Shaping a minibinder against a bacterial carrier domain

The target, a bacterial carrier domain-containing protein: MEELLEILNEVKPGVDFANDTDLVGHGILDSITMVTLVLELNDAFDIEITPVDIVPENFKTVQTIYDMIQRLSDD

The starting binder, 89 residues long: SRKMVIRAIIFVLELAKAVVKEMGMEENDEEFIKELKDLLKRYVKKLKKKNPGDEEFFKQLEDALEEALDLLDEVSLDTVIEILKKKAQ

Predicted complex (target, then binder):
């Protein structure tokens, strides 16, 4: 969890990610930021987030992003 | 190989296409394309860092990057992906 928050703050500094209830709906994650985030997450966690994983439900909150990371790591 | 390098670039472009669909942005937005090109340059730099001293890999990666950047200036993201996929067959 701390590693995810560190990556999020590198991608978009100055955001209180842990307390945001809708990162996508609030415009926190824009298009280029999301692509950058996916590439950084794949590298940091040694996982493969693919285009099919890019849906609002997976990126809504830090917890749902973390749940996706754990699910892809268990494969 | 050259095919694997081209596929790495295609992967980034496919991610961008999926994100645009999710965010509702048009693929031909000039500002988006400009930012996507900058992202590809950073991604290539990162791939080079992961493969230090592999000059053939660097050359193939720079060639593929230059082609992708040129295509993004001339045609849609969908067309760039289609062209690159044919080269990766």
């Amino acid at each position: 969890m701390e590693e995810l928050l560190e990556i999020l703050n590198e991608v978009k500094p100055g955001v209180d990610f842990a307390n945001d209830t809708d990162l996508v709906g609030h415009g926190i994650l824009d298009s280029i930021t999301m692509v950058t985030l996916v590439l950084e997450l794949n590298d940091a966690f040694d996982i493969e987030i693919t285009p099919v994983d890019i849906v609002p439900e997976n990126f809504k909150t830090v917890q749902t992003i973390y749940d996706m990371i754990q699910r892809l790591s268990d494969d | 190989s050259r095919k694997m390098v081209i596929r790495a670039i295609i992967f980034v472009l496919e991610l961008a296409k999926a994100v645009v669909k999710e965010m509702g942005m048009e693929e031909n937005d000039e500002e988006f394309i400009k930012e996507l090109k900058d992202l590809l340059k950073r991604y290539v730099k990162k791939l080079k860092k992961k493969n230090p001293g592999d000059e053939e890999f660097f050359k193939q990666l720079e060639d593929a990057l230059e082609e992708a950047l040129d295509l993004l200036d001339e045609v849609s993201l969908d067309t760039v992906i289609e062209i690159l996929k044919k080269k990766a067959q």

The site on the target runs from Asp30 and Ser31 along a helix bearing Ile32, Met34, Val35, Val38, Leu39, Glu40 and Asp43, then continues through Pro51 and Ile54. The binder faces it with its first two helices and the loop between them. All structures and binding outcomes here are computer predictions, not measurements. Each trial alters the template, meaning the best design so far, which is initially the starting binder.

Trial 1. Problem: What happens with methionine in place of the binder's Phe11, isoleucine in place of Leu15, aspartate in place of Glu22 and glutamate in place of Phe32? Solution: The set is expected to hurt badly. Positions 11 and 15 both let go of target Leu39, position 15 also loses Thr50 and Pro51, and Glu32 only grazes target Ser31 and Ile32. Thinner hydrophobic contact is the likely cost, and the template stays.

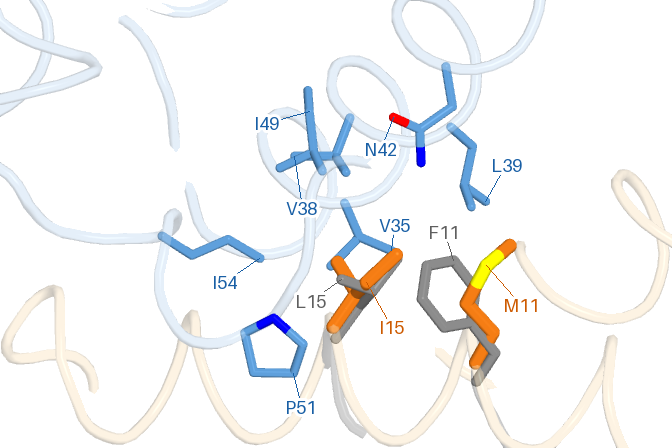
Isoleucine in place of Leu15 and methionine in place of Phe11 near target Val38, Leu39 and Pro51, with old side chains gray, new ones orange and target residues blue. Throughout, dashed lines are the polar contacts of just the one model drawn; the text goes by what most predictions agree on, which may be fewer bonds.

Trial 2. Problem: How does the binder fare with serine in place of Val19 and asparagine in place of Met23? Solution: The pair is predicted to be very harmful. Ser19 hydrogen-bonds to target Ser31 but gives up Val35 and Ile54, while Asn23 trades target Val24 and Met34 for Asp30. Two salt bridges elsewhere also vanish. Polar groups probably suit this greasy patch poorly.

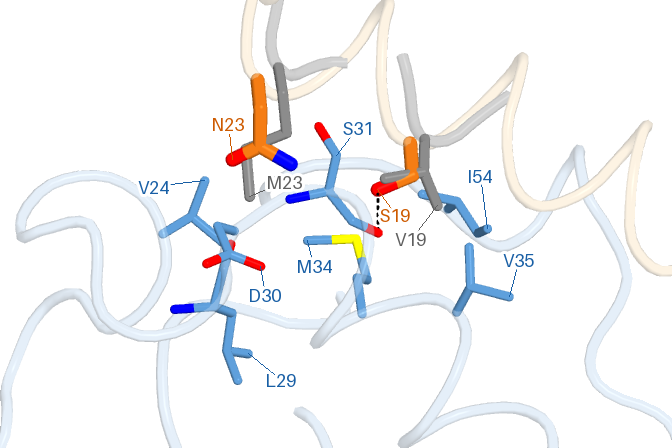
Serine in place of Val19 and asparagine in place of Met23, beside target Asp30, Ser31 and Met34.

Trial 3. Problem: What about alanine in place of both Val19 and Glu22, glutamate in place of Met25 and phenylalanine in place of Tyr43? Solution: These changes are expected to help, and all four enter the template. Where Met25 simply leaned on target Ser31, Glu25 hydrogen-bonds to its side chain and backbone. Ala19 keeps target Ser31 and Met34, Ala22 settles against Ile54 and Pro56, and Phe43 retains target Leu39. The new bonds plausibly contribute, though no change is tested alone.

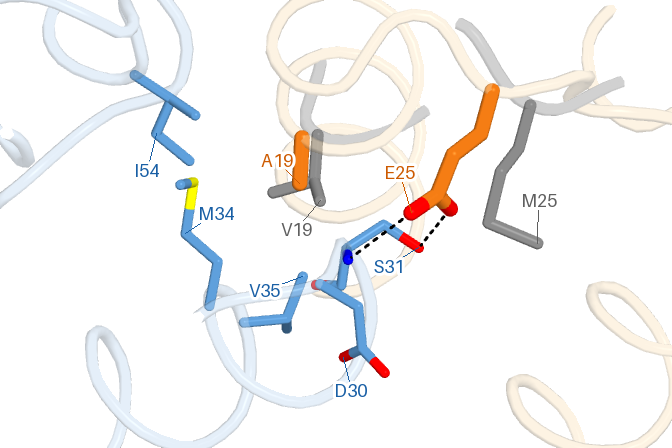
Alanine in place of Val19 and glutamate in place of Met25, near target Ser31, Met34 and Val35.

Trial 4. Problem: What follows from asparagine in place of Arg7 and arginine in place of Glu35? Solution: The pair is predicted to be harmless but no improvement, so the template stands. Position 7 makes no lasting contact either way. Arg35 stays against target Ile32 and adds a salt bridge to Asp30, perhaps too exposed to water to count for much.

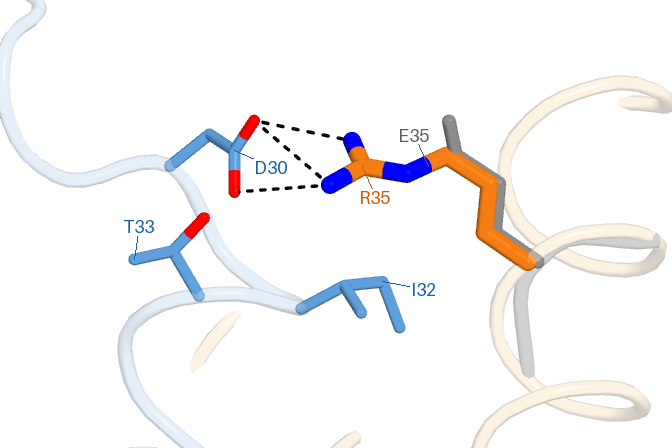
Arginine in place of Glu35, with target Asp30 and Ile32.

Trial 5. Problem: How does the design do with leucine in place of both Phe11 and Glu14, and isoleucine in place of both Ala19 and Phe43? Solution: This is expected to hurt a great deal. Leu11 loses even the ring's light contacts, while positions 14 and 43 keep the same partners. Ile19 reaches target Val35 and Ile54, but binder Leu15 loses target Val35 and Leu39, and Ala22 loses Ile54. Extra bulk at 19 may prop the helix away.

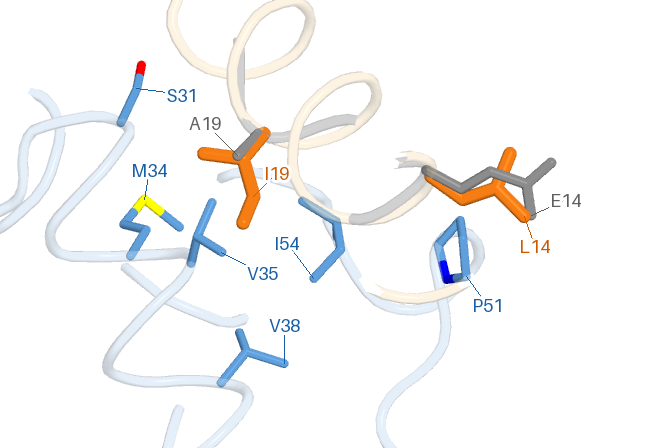
Isoleucine in place of Ala19 and leucine in place of Glu14, near target Met34, Val35, Pro51 and Ile54.

Trial 6. Problem: What of isoleucine in place of Leu15 and leucine in place of Glu25? Solution: The prediction is that they are harmful. Ile15 keeps most of leucine's partners but misses target Leu39, and Leu25 cannot form glutamate's hydrogen bonds to target Ser31. Either loss could be responsible.

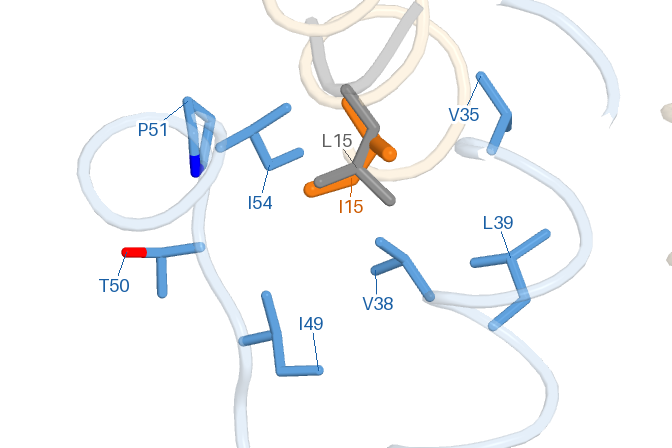
Isoleucine in place of Leu15, among target Val35, Val38, Leu39 and Ile54.

Trial 7. Problem: What comes of tyrosine in place of Phe11 and alanine in place of Pro52? Solution: They are expected to make little difference and are not kept. Phenylalanine only brushed the target, whereas Tyr11 hydrogen-bonds to target Asn42 and the backbone of Ile49, and touches Glu48. Position 52 stays off the interface. Binder Leu15 loses target Leu39, which may offset the new bonds.

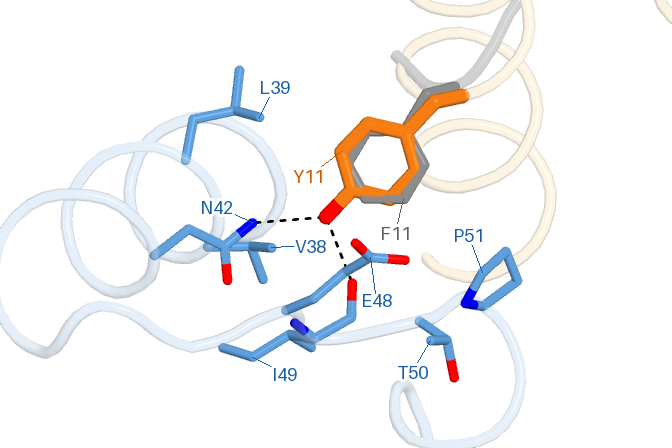
Tyrosine in place of Phe11, beside target Asn42, Glu48 and Ile49.

Trial 8. Problem: How about glutamate in place of Phe11, leucine in place of Ala18, arginine in place of Glu35 and valine in place of the binder's Leu39? Solution: Together they are expected to hurt. Glu11 finds no stable partner, and the shorter Val39 loosens its hold on target Val35. Leu18 still meets target Pro51 and Ile54, but binder Leu15 loses Thr50 and Pro51, possibly through crowding. Arg35's bridge to target Asp30 does not rescue the set.

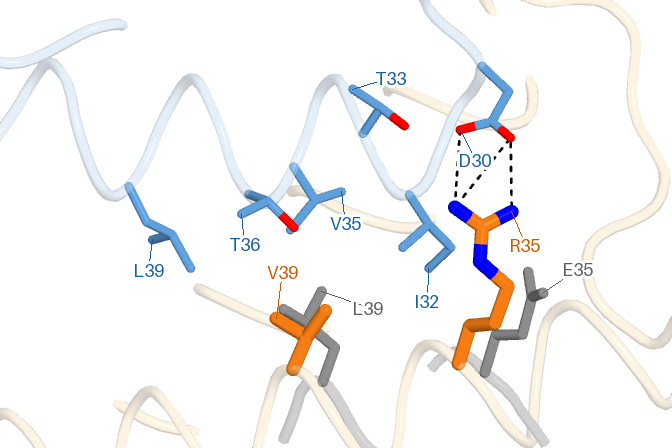
Valine in place of binder Leu39 and arginine in place of Glu35, near target Asp30, Ile32 and Val35.

Trial 9. Problem: What results from arginine in place of Glu35 with tryptophan in place of Phe43? Solution: The predicted effect is neutral, leaving the template as it is. Arg35 again pairs with target Asp30, and Trp43 rests on target Leu39 as phenylalanine did. Neither the bridge nor the larger ring appears to add much.

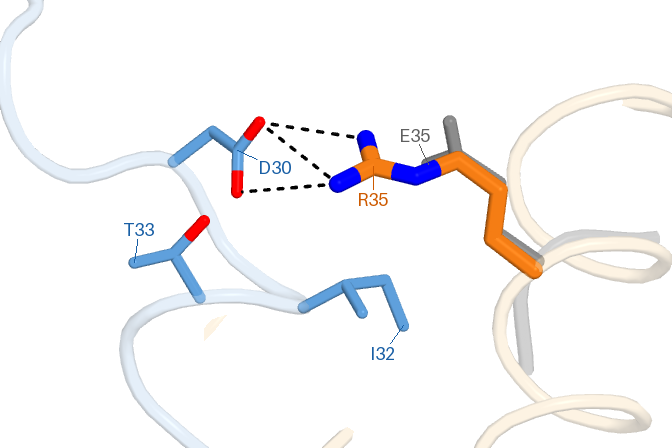
Arginine in place of Glu35, next to target Asp30, Ile32 and Thr33.

Trial 10. Problem: What is the effect of lysine in place of Leu15 and aspartate in place of Glu25? Solution: These are predicted to be severely harmful. Lys15 loses target Val35 and Leu39 and brings a charge into hydrophobic surroundings, which is probably costly. The shorter Asp25 keeps a hydrogen bond to target Ser31 but loses the one to its backbone.

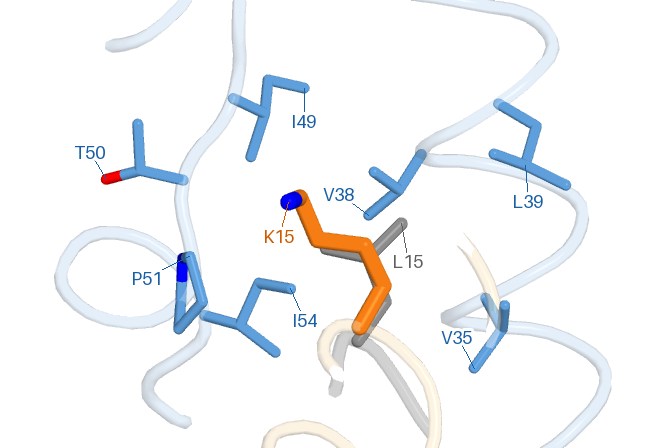
Lysine in place of Leu15, among target Val35, Val38, Leu39 and Pro51.

Trial 11. Problem: What happens with methionine in place of both Ala22 and Phe43, leucine in place of Met23 and glutamine in place of Arg42? Solution: The set is expected neither to help nor to hurt, and is set aside. Met22 spreads onto target Val24, Met34, Val55 and Phe59, while Leu23 gives up Val24 and Met34. Gln42 and Met43 have no persistent contact. Gains and losses may simply cancel.

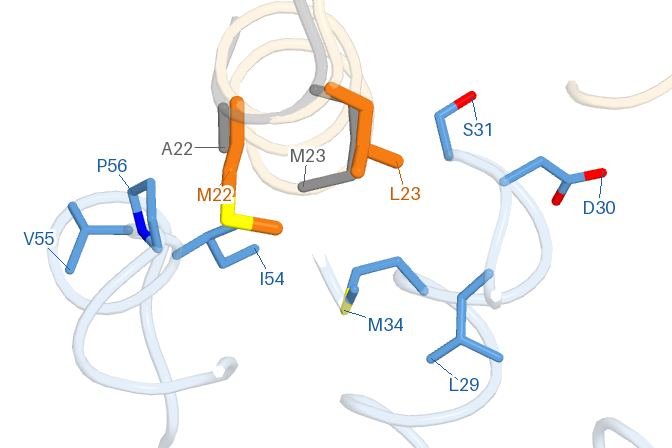
Methionine in place of Ala22 and leucine in place of Met23, near target Ser31, Met34, Val55 and Pro56.

Trial 12. Problem: How does the binder respond to alanine in place of both Val20 and Met23? Solution: The pair is predicted to be helpful and joins the template. Position 20 only skims target Ser31, before and after. Ala23 keeps Ser31 but sheds target Val24, Asp30 and Met34, while neighboring Ala22 gains Met34 and Val55. Smaller side chains may let the end of the first helix sit closer.

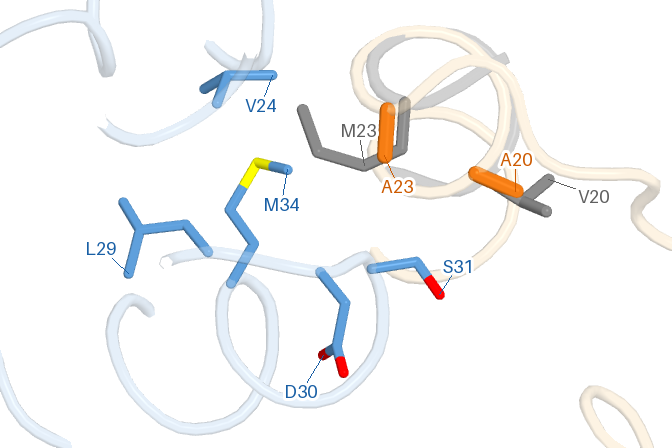
Alanine in place of Met23 and Val20, near target Val24, Asp30, Ser31 and Met34.

Trial 13. Problem: What about tyrosine in place of Phe11 with valine in place of Phe32? Solution: This combination is expected to help, and both changes carry forward. Tyr11 exchanges a contact with target Thr50 for hydrogen bonds to Asn42 and the Ile49 backbone. Val32 largely withdraws from target Ser31 and Ile32, and binder Leu36 picks up Ile32. Tyrosine brought no net gain in trial 7, so the benefit may depend on valine or the newer template.

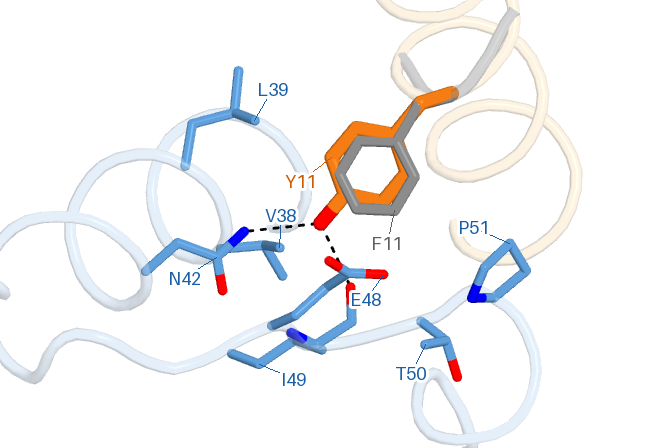
Tyrosine in place of Phe11, with target Asn42, Ile49 and Thr50.

Trial 14. Problem: What follows from isoleucine in place of Leu15, leucine in place of Ala22, phenylalanine in place of Leu36 and tyrosine in place of the binder's Leu39? Solution: A large, harmful effect is predicted. Ile15 keeps the same partners, Leu22 and Tyr39 touch more of the target, and Phe36 moves from target Ile32 to Ser31. Binder Val12 loses target Leu39. The contacts do not readily explain the drop, though crowding is possible.

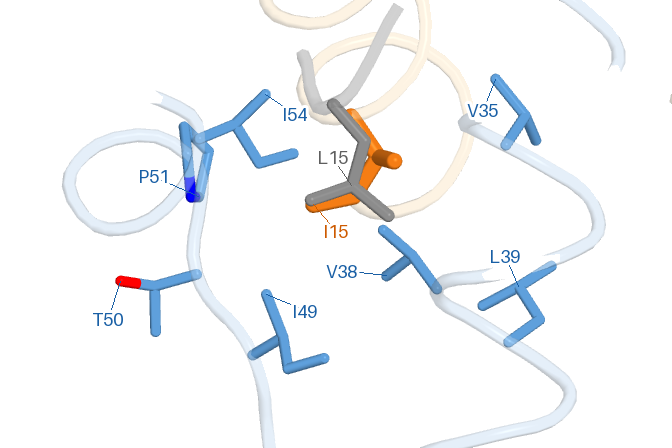
Isoleucine in place of Leu15, facing target Val35, Val38, Pro51 and Ile54.

Trial 15. Problem: What comes of glutamine in place of Leu47 and alanine in place of Gln60? Solution: They are predicted to be harmless, with no gain to carry forward. Neither binder position, on the second and third helices respectively, engages the target before or after.

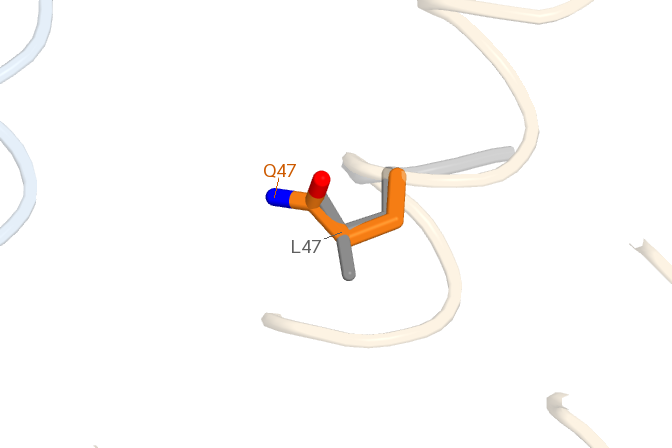
Glutamine in place of Leu47, with no target residue near enough to show.

Trial 16. Problem: How do arginine in place of Lys3 and histidine in place of Val32 fare? Solution: Predicted binding is about the same, and the template holds. Position 3 remains off the interface. His32 hydrogen-bonds to target Ser31 and lies against Ile32, but Glu25 already bonds to that serine, so another partner may add little.

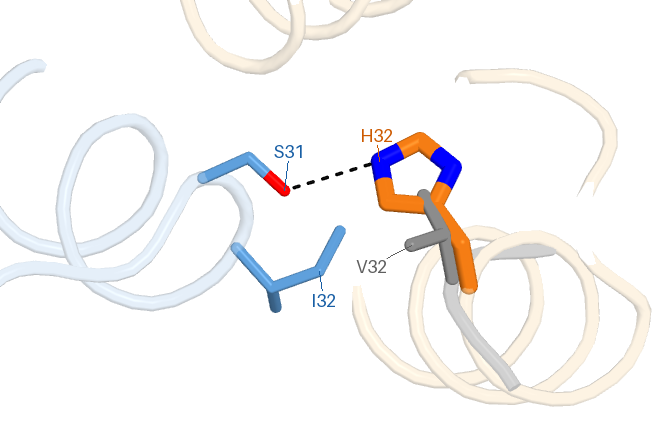
Histidine in place of Val32, beside target Ser31 and Ile32.

Trial 17. Problem: What results from tyrosine in place of Leu36 and glutamine in place of Lys46? Solution: The pair is expected to hurt sharply. Tyr36 keeps target Ile32 and adds a hydrogen bond to Ser31, but neutral Gln46 forfeits the salt bridges to target Glu40 and Asp43. Binder Val12 also loses target Leu39. The missing charge is a likely culprit, although a ring at 36 featured in trial 14's loss too.

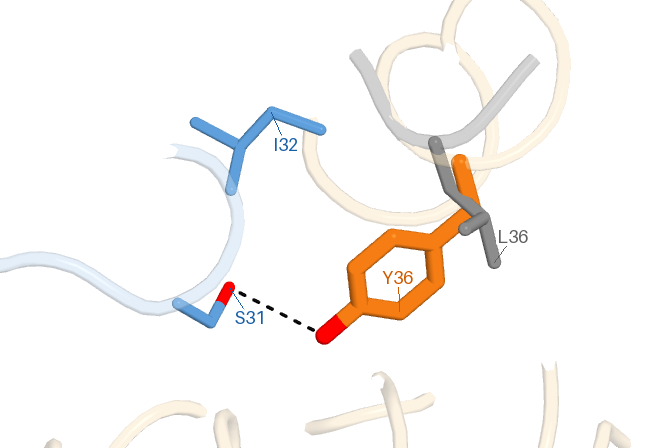
Tyrosine in place of Leu36, beside target Ser31 and Ile32.

The best design overall comes from trial 13 and is predicted to bind far better than the start, with a confidently modelled interface: SRKMVIRAIIYVLELAKAAAKAAGEEENDEEVIKELKDLLKRFVKKLKKKNPGDEEFFKQLEDALEEALDLLDEVSLDTVIEILKKKAQ

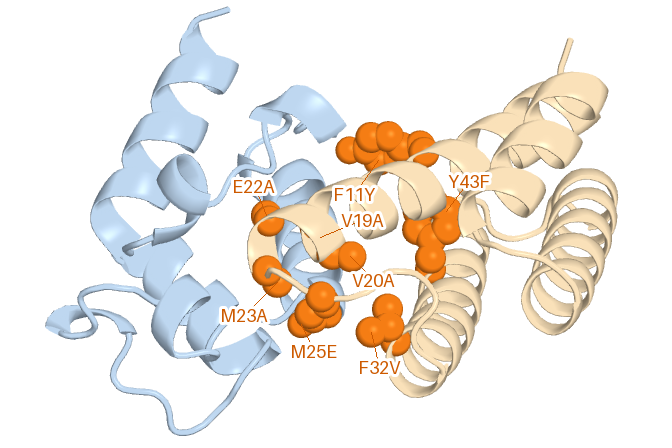
The final complex, with the target pale blue, the binder pale orange and side chains that differ from the start as orange spheres.

What does this target want? The predictions favor a hydrophobic center, with binder Leu15 against target Val35, Val38, Thr50, Pro51 and Ile54. Around it, binder Val12 and Phe43 cover target Leu39, and binder Leu36 and Leu39 cover target Ile32. Small side chains suit the end of the first helix, where alanines at 18, 19, 22 and 23 sit against the target, although a set with methionine at 22 is tolerated.

At the rim, the predictions favor well-placed polar groups: binder Glu25 for target Ser31, Tyr11 for Asn42 and the Ile49 backbone, and Lys46 and Lys50 for the acidic patch of Glu40 and Asp43. A salt bridge to target Asp30 brings no evident gain.

They weigh against replacing binder Leu15, Glu25, Leu39 or Lys46, placing serine or isoleucine at 19, putting a ring at 36, or using a nonaromatic residue at 11. Each of these appears only alongside other changes, so its individual cost remains an inference.